Design review of a minibinder against a TerB family protein

A phenylalanine at the end of a hydrophobic helical stretch is the landmark of this site, and the last helix of the starting binder gathers around its ring. The target is a TerB family tellurite resistance protein from Campylobacteraceae, and the binder has 72 residues in four helices.

Target sequence: MGIRVKFLSFFRELFLYHSSSLEFRAKIYAAILLPKGQISDKDYKILKELADEIYPKQPLRADLLVSITKEYVFRVNTYKEYTLDRLLKDIDYDLKHNKKFIQKINFQRLRCLINADSKGYALVQQRVYEFLLKEVEIYS

Starting binder: MTFNEQMLSFAKDNLSKEDFQKFLKRLEDVNKATSEKAEEKAAKEARKVFRKAMKKGKENGTLDAFLEPFRD

Computed backbone of the complex, before any changes:
């Protein structure tokens, strides 16, 4: 969790103008992954594959997406005041104020991360997925 | 080269030695934060120093290359 893990959160204001869709995508992926109870290296390998599809031939940008996703996971798991509910509210705010972000959610590919072994954890992943579907419907 | 390495290289090239050491100290403070509020406070201080690097990078043309991975 060194400096790299916390870097984006303190530079967020400086980079949001230039990377707002990248940060939005990271919030989406973190929200889907957080209910798993245990997020594995395999999950982040899948995420890297998705990131490379989004940012073809841009490996630094794809790596940054994975890194920022990990930062959001860390914040929810570590800071008492930053919960999954707060993350979902931040996503709602982003969609309300930047409706072009609707196009940044690939629901078909997002399902690749709904893979928890525990039925209870997988159900919560599915609930977050359904929340996102409703959000897109509301702001469409 | 990772984006952390790129960021630190940009800051080193665009800050005085004294300001670069100050920047590193502020980044350490962000890393030591144990709450969102403490993280935001430390991040504010790091941003003050980093803005000096951004101003110089804009003047010497290196800022655009640094920002490219973050652009939509």
């Amino acid at each position: 969790m060194g400096i790299r893990v916390k870097f984006l959160s303190f530079f967020r204001e400086l980079f949001l103008y230039h990377s707002s869709s990248l940060e939005f995508r990271a919030k989406i992926y973190a929200a889907i992954l957080l209910p798993k109870g245990q997020i594995s290296d395999k999950d982040y390998k899948i995420l890297k594959e998705l990131a490379d599809e989004i940012y073809p031939k841009q490996p630094l940008r794809a790596d940054l997406l994975v890194s920022i996703t990990k930062e959001y996971v860390f914040r929810v798991n570590t800071y008492k005041e930053y919960t999954l509910d707060r993350l979902l509210k931040d996503i709602d705010y982003d969609l309300k104020h930047n409706k072009k972000f609707i196009q940044k959610i690939n629901f078909q590919r997002l399902r690749c991360l709904i893979n928890a072994d525990s039925k209870g954890y997988a159900l919560v992943q599915q609930r977050v997925y359904e929340f996102l579907l409703k959000e897109v419907e509301i702001y469409s | 080269m990772t984006f952390n390495e790129q960021m630190l290289s940009f800051a080193k090239d665009n800050l005085s030695k004294e300001d670069f050491q100050k920047f590193l100290k502020r980044l350490e403070d962000v890393n030591k934060a144990t709450s969102e509020k403490a993280e935001e406070k430390a991040a504010k201080e790091a941003r003050k120093v980093f803005r000096k690097a951004m101003k110089k990078g804009k003047e010497n043309g290196t800022l655009d290359a640094f920002l490219e991975p973050f652009r939509d």

All structures and outcomes here come from computational prediction, and none is measured. Each round mutates the template, meaning the best binder so far, and is judged against it.

Round 1. Should L27I and E39K be made, recognition of the target is predicted to deteriorate. In the template, L27 rests against target I3, while E39 hydrogen bonds to target S9 and Y79. The variant has no reliable placement, so its new contacts are unknown. Lysine cannot accept hydrogen bonds as glutamate does, which is a plausible cost, but L27I may contribute. Neither is kept.

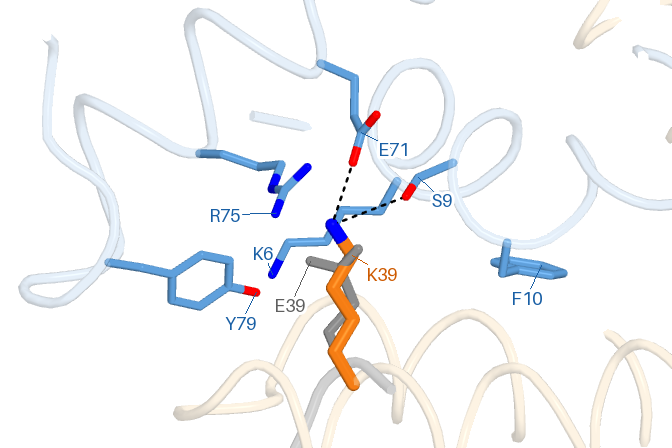
Binder E39K near target K6, S9, R75 and Y79, with the old side chain gray, the new one orange and target residues blue. Only one of the repeated predictions is pictured each time, with dashes for its possible hydrogen bonds; the text counts only contacts that most of the models share.

Round 2. Predicted binding, given E39D and F70Q, drops. Aspartate keeps the charge of E39 but has less reach toward target S9 and Y79. Glutamine puts a polar amide where F70 lies against target F15, the landmark phenylalanine, and target L64. Either could explain why the modelled complex becomes uncertain, and the template stands.

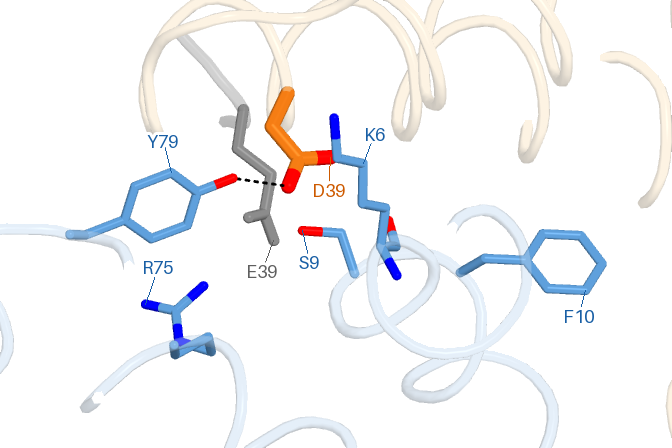
Binder E39D beside target K6, S9, R75 and Y79.

Round 3. For M1E and M7L, the computed binding call is unchanged. M1 only grazes target L60, and glutamate there finds no lasting partner. L7 meets target F7, whereas M7 has no stable contact. Elsewhere, binder F70 gains a backbone hydrogen bond to target R61, but E39 loses its bond to target S9 and A46 leaves target F10. These shifts may cancel, and the pair is not adopted.

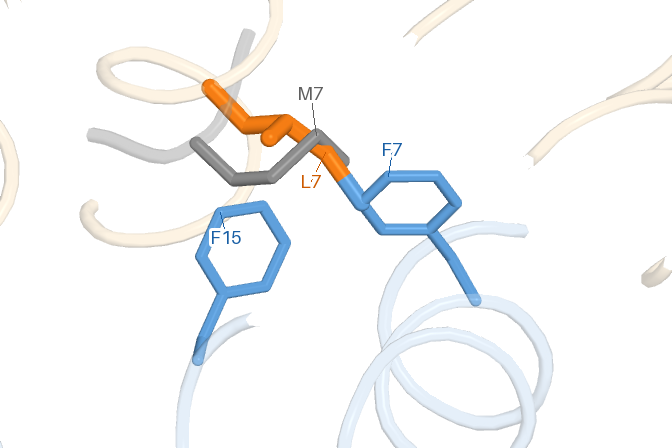
Binder M7L with target F7 and F15.

Round 4. N31W and A43M likely make a poorer binder than the template. N31 sits at the fringe of target G2, I3 and K6, and A43 just brushes target F10. Both replacements are much bulkier, and no dependable complex emerges, so light contact may not mean spare room. Both are dropped.

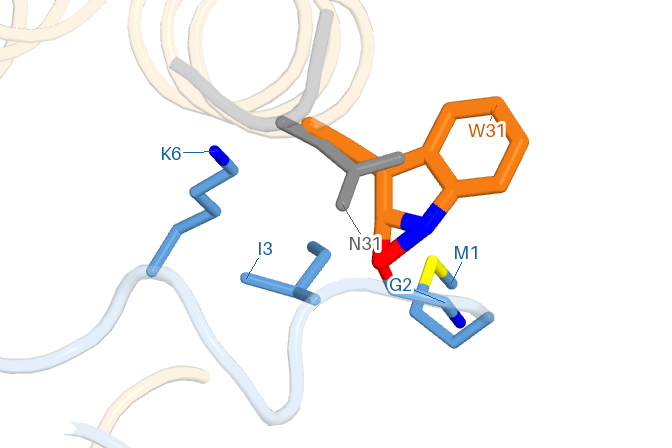
Binder N31W near target M1, G2, I3 and K6.

Round 5. With E45K and F70I, recognition of the target is expected to improve. Position 45 has no persistent target contact before or after. I70 keeps the contact with target F15 and trades target L64 for F7, while binder E36 gains packing against target R75. A compact, branched side chain may fit between the target's rings better than another ring does, though the charge reversal at 45 could also matter. Both mutations enter the template.

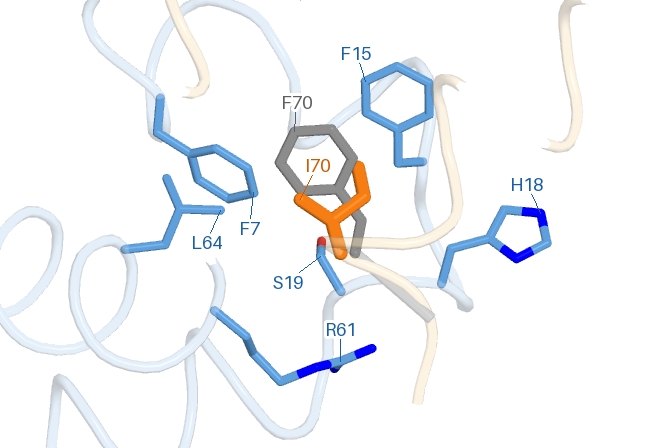
Binder F70I among target F7, F15, R61 and L64.

Round 6. Modelled binding, given N4S and R47H, stays level. N4 presses against target V5, whereas serine only skims target V5 and F7. R47 forms a salt bridge with target E13 and lies along target F10 and L14. Histidine keeps the F10 contact and hydrogen bonds to target E13, and binder I70 picks up target L14 as F50 lets it go. The new contacts may offset the lost ones, and the template is unchanged.

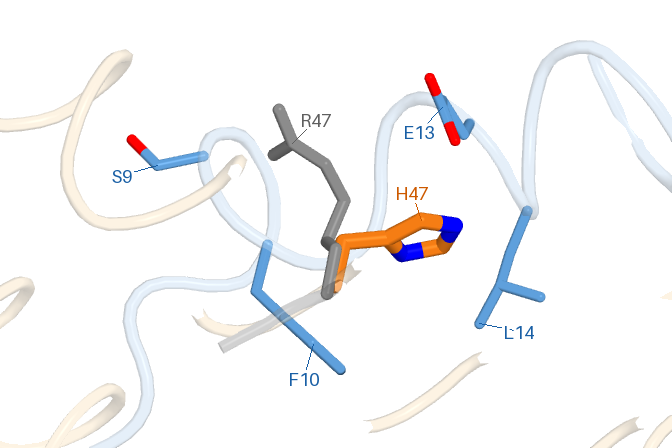
Binder R47H with target S9, F10, E13 and L14.

Round 7. For L67H and D72E, the prediction is greatly weakened binding. L67 covers target F15, and the terminal D72 hydrogen bonds to target S20 and S21 and, backbone to backbone, to target H18. The variant cannot be placed with confidence. Histidine may sit badly against the target's ring, or the longer acid may overshoot the serines. Neither is carried forward.

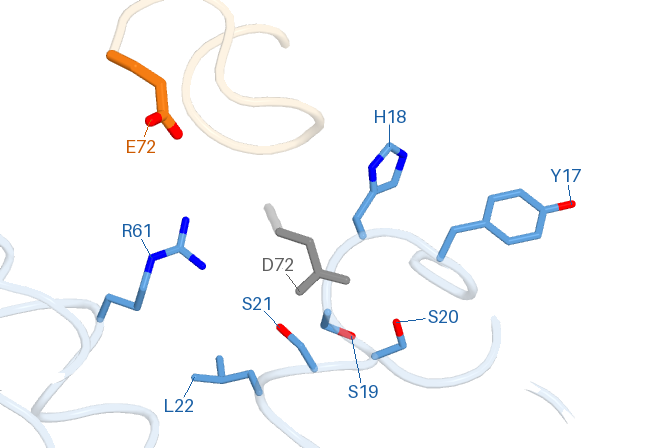
Binder D72E, overlaid on the earlier design's pose, near target H18, S20, S21 and R61.

Round 8. E39R and A46I are expected to give a poorer binder. In the template, E39 forms salt bridges with target K6 and R75. Arginine keeps a hydrogen bond to target S9 and pairs with target E71, but brings a positive charge close to target R75, a likely penalty. I46 touches target F10 as alanine does, yet binder F23 loses that ring, and binder N4 and M7 lose target V5. Added bulk may therefore share the blame. The template stays.

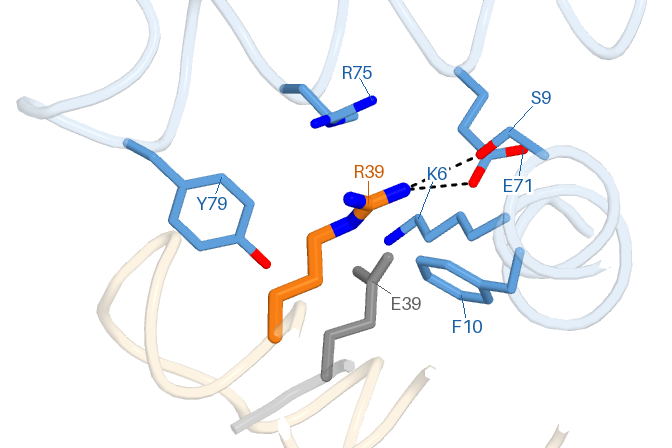
Binder E39R among target K6, S9, E71, R75 and Y79.

Round 9. Should A33H, E36D and K44R be made, predicted recognition deteriorates sharply. E36 forms salt bridges with target R75 and R86 and leans on target Y79. A33 only just reaches that tyrosine, and K44 has no regular partner. No trustworthy structure results. A shorter acid falling short of the arginines is a natural suspect, but it is not tested alone, and all three mutations are discarded.

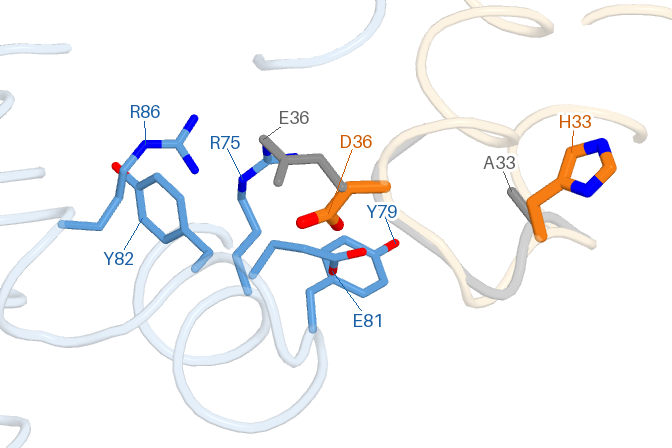
Binder E36D and A33H, overlaid on the earlier design's pose, with target R75, Y79, E81 and R86.

Round 10. Computed binding, given L24F, E40K and F50V, drops steeply. L24 contacts target I3, F50 lies over target F10 and L14, and E40 sits near the like charge of target E13. Lysine might be expected to ease that repulsion, but the variant finds no convincing position. Valine may leave a gap in the hydrophobic face, or phenylalanine at 24 may crowd it. None is retained.

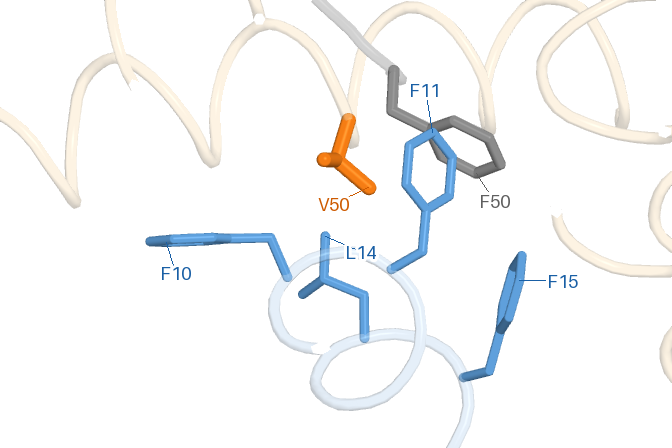
Binder F50V facing target F10, F11, L14 and F15.

Round 11. For A33M and S35W, the modelled binding call is much weaker. Both original residues are small and lie in the loop before the third helix, in glancing contact with target Y79. The variant's placement is unresolved. Large side chains here may obstruct the tyrosine or distort the turn that presents binder E36. The template holds.

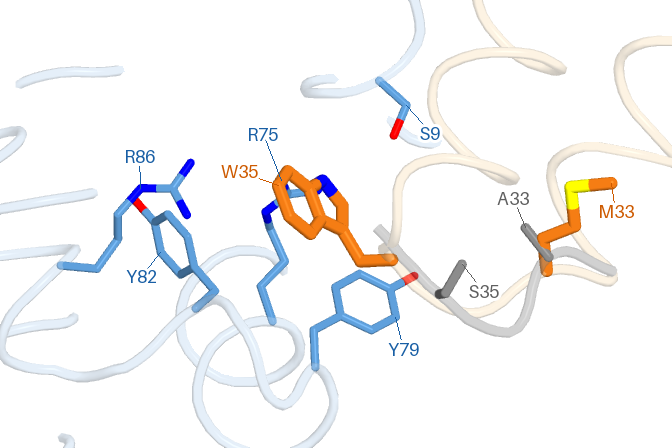
Binder S35W and A33M, overlaid on the earlier design's pose, near target R75, Y79, Y82 and R86.

Round 12. L8E, A46V and P69D are predicted to yield a poorer binder. L8 has no consistent target contact, A46 sits against target F10, and P69 touches target L60 while its backbone hydrogen bonds to target R61. With no reliable complex to inspect, the cause is open. Aspartate gives up proline's nonpolar ring and rigidity, and valine, like isoleucine in round 8, may be too large at 46. The set is left behind.

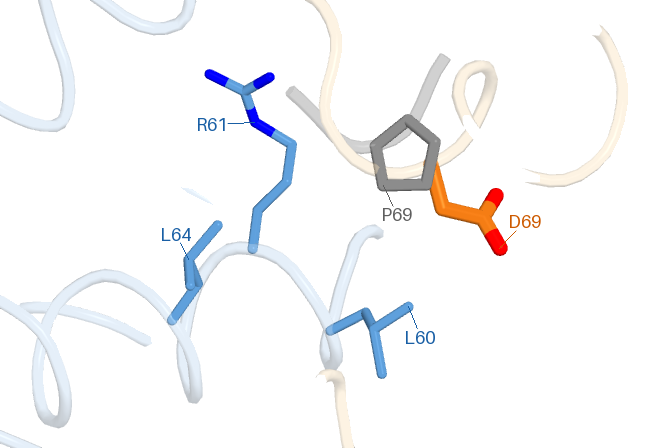
Binder P69D beside target L60, R61 and L64.

Round 13. With E40K and I70F, recognition is expected to deteriorate. K40 removes the like-charge pairing with target E13 but gains no stable contact. F70 returns to target F15 and L64, giving up target F7. Binder E36 loses its packing against target R75, and M54 leaves target L14. This supports a preference for isoleucine at 70, although E40K also belongs to the losing set in round 10. The template keeps E40 and I70.

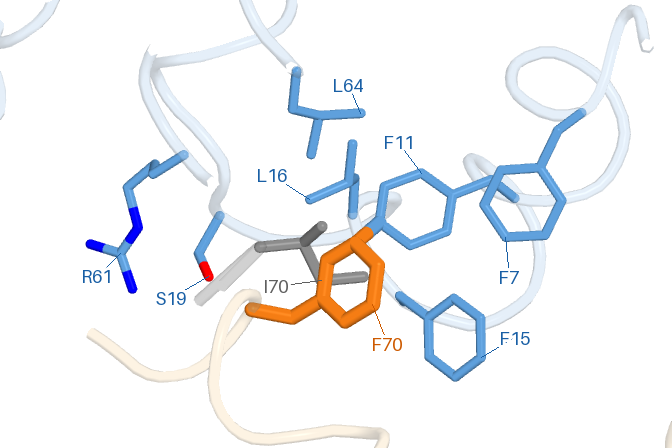
Binder I70F among target F7, F11, F15 and L64.

Round 14. Predicted binding, given M7E, R51Q and R71Y, falls a long way. In this template M7 nestles against target V5 and F11, R51 lies on target L14, and R71 touches target H18 and makes a backbone hydrogen bond to target R61. The variant has no well-defined bound arrangement. Burying a charge at position 7 is a plausible cause, though removing the arginines may matter too. All are rejected.

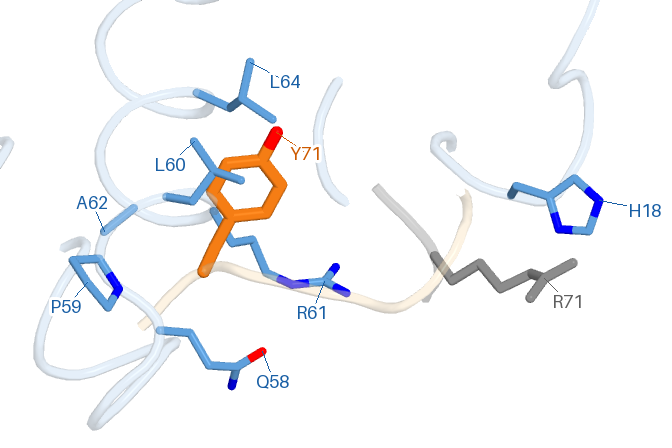
Binder R71Y, overlaid on the earlier design's pose, near target H18, L60, R61 and L64.

Round 15. For Q6H and L67K, the prediction is greatly improved binding. H6 lies against target L60 just as glutamine does, and K67 keeps leucine's contact with target F15, presumably through its hydrocarbon stem. Binder M1 now settles on target L60 and F3 gains a backbone hydrogen bond to target D63, while packing of E36 against target R75 and of R71 against target H18 is lost. A better seated amino terminus may help, but the contacts do not fully explain so large a gain. Both mutations join the template.

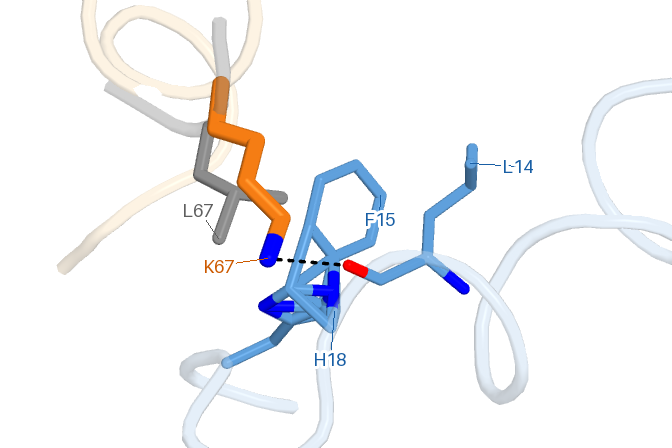
Binder L67K with target L14, F15 and H18.

Round 16. P69E and I70M likely make a far poorer binder. P69 sits firmly against target L60, which glutamate hardly reaches. I70 in this template touches target F15 and L64, and methionine keeps only the former. Binder M1 also leaves target L60, and R71 loses its backbone bond to target R61. Two flexible side chains seem to loosen this edge of the interface, and neither is kept.

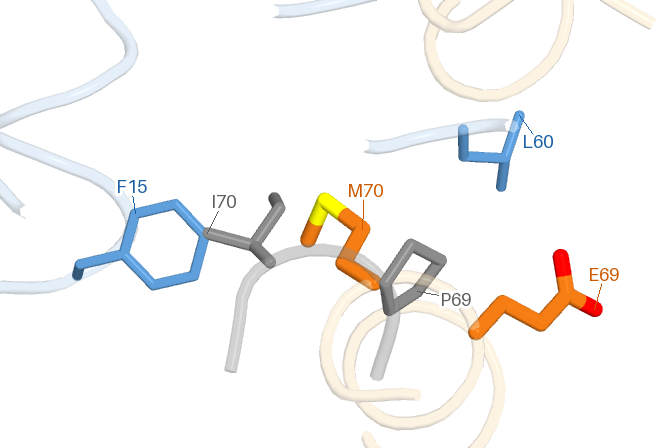
Binder I70M and P69E with target F15 and L60, the old binder overlaid on the new pose.

Round 17. Should M7L, S9N and L27A be made, recognition is predicted to improve. Position 7 goes from touching target V5 and F7 to target V5 and F11, and position 9 has no steady partner either way. A27 gives up most of leucine's contact with target I3, V5 and F10. Binder T2 gains target D63, and E68 gains a salt bridge and a backbone hydrogen bond to target R61, while the salt bridges from E36 to target R75 and from D72 to target R61 disappear. The smaller residue at 27 may let the binder settle differently, but no mutation is isolated, and M7L is part of a neutral pair in round 3. All three enter the template.

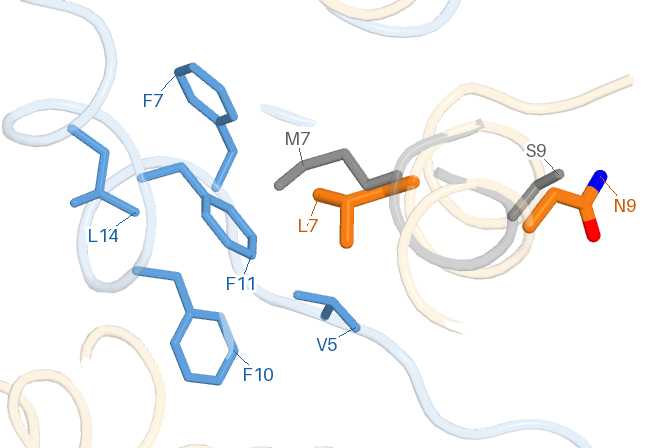
Binder M7L and S9N with target V5, F7, F10 and F11.

Round 18. Modelled binding, given A27L and I70F, drops heavily. L27 regains target I3, and position 70 keeps target F15 while exchanging target Y17 for L64. Binder N4 gains target V5 and L7 gains target F10. Across the site, binder E36 recovers its salt bridge to target R75 but loses the one to target R86, along with its packing and backbone bond to target E81. The larger side chains may shift the whole binder, and the template is retained.

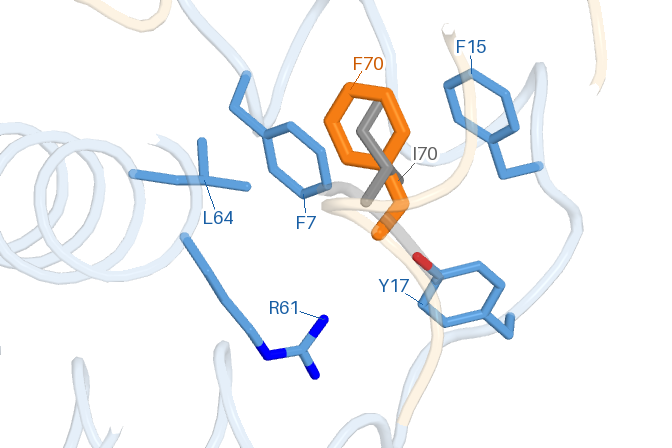
Binder I70F among target F7, F15, Y17, R61 and L64.

The best design is the template from round 17, predicted to bind far better than the start. It carries Q6H, M7L, S9N, L27A, E45K, L67K and F70I.

Final binder: MTFNEHLLNFAKDNLSKEDFQKFLKRAEDVNKATSEKAEEKAAKKARKVFRKAMKKGKENGTLDAFKEPIRD

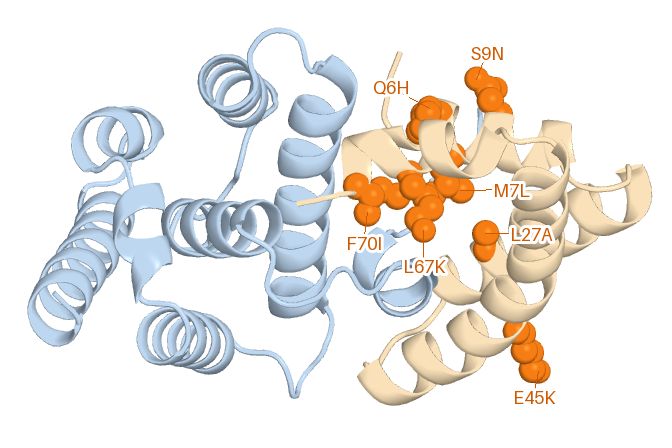
The whole final complex, with the target pale blue, the binder pale orange and side chains that differ from the start as orange spheres.

The predictions favor a binder that covers target V5, F7, F10, F11, L14 and F15 with a closely fitted nonpolar surface. Binder F3, L7, A46, F50, M54 and I70 supply much of it, helped by the stems of R47, R51 and K67. The favored designs have an uncharged hydrophobe at 7, alanine at 46, a ring at 50 and isoleucine at 70, and the best also has histidine at 6, alanine at 27 and lysine at 67.

At one edge, they favor glutamates at binder 36 and 39, facing target S9, R75, Y79 and R86. At the other, they favor P69 against target L60, backbone hydrogen bonds to target R61 and D63, and an aspartate at 72 beside target S20 and S21. They argue against shortening either glutamate, placing a positive charge at 39, replacing P69, restoring phenylalanine at 70, or adding bulk at 31, 33, 35, 43 and 46. Every round changes several residues together, so each of these single-position preferences remains an inference.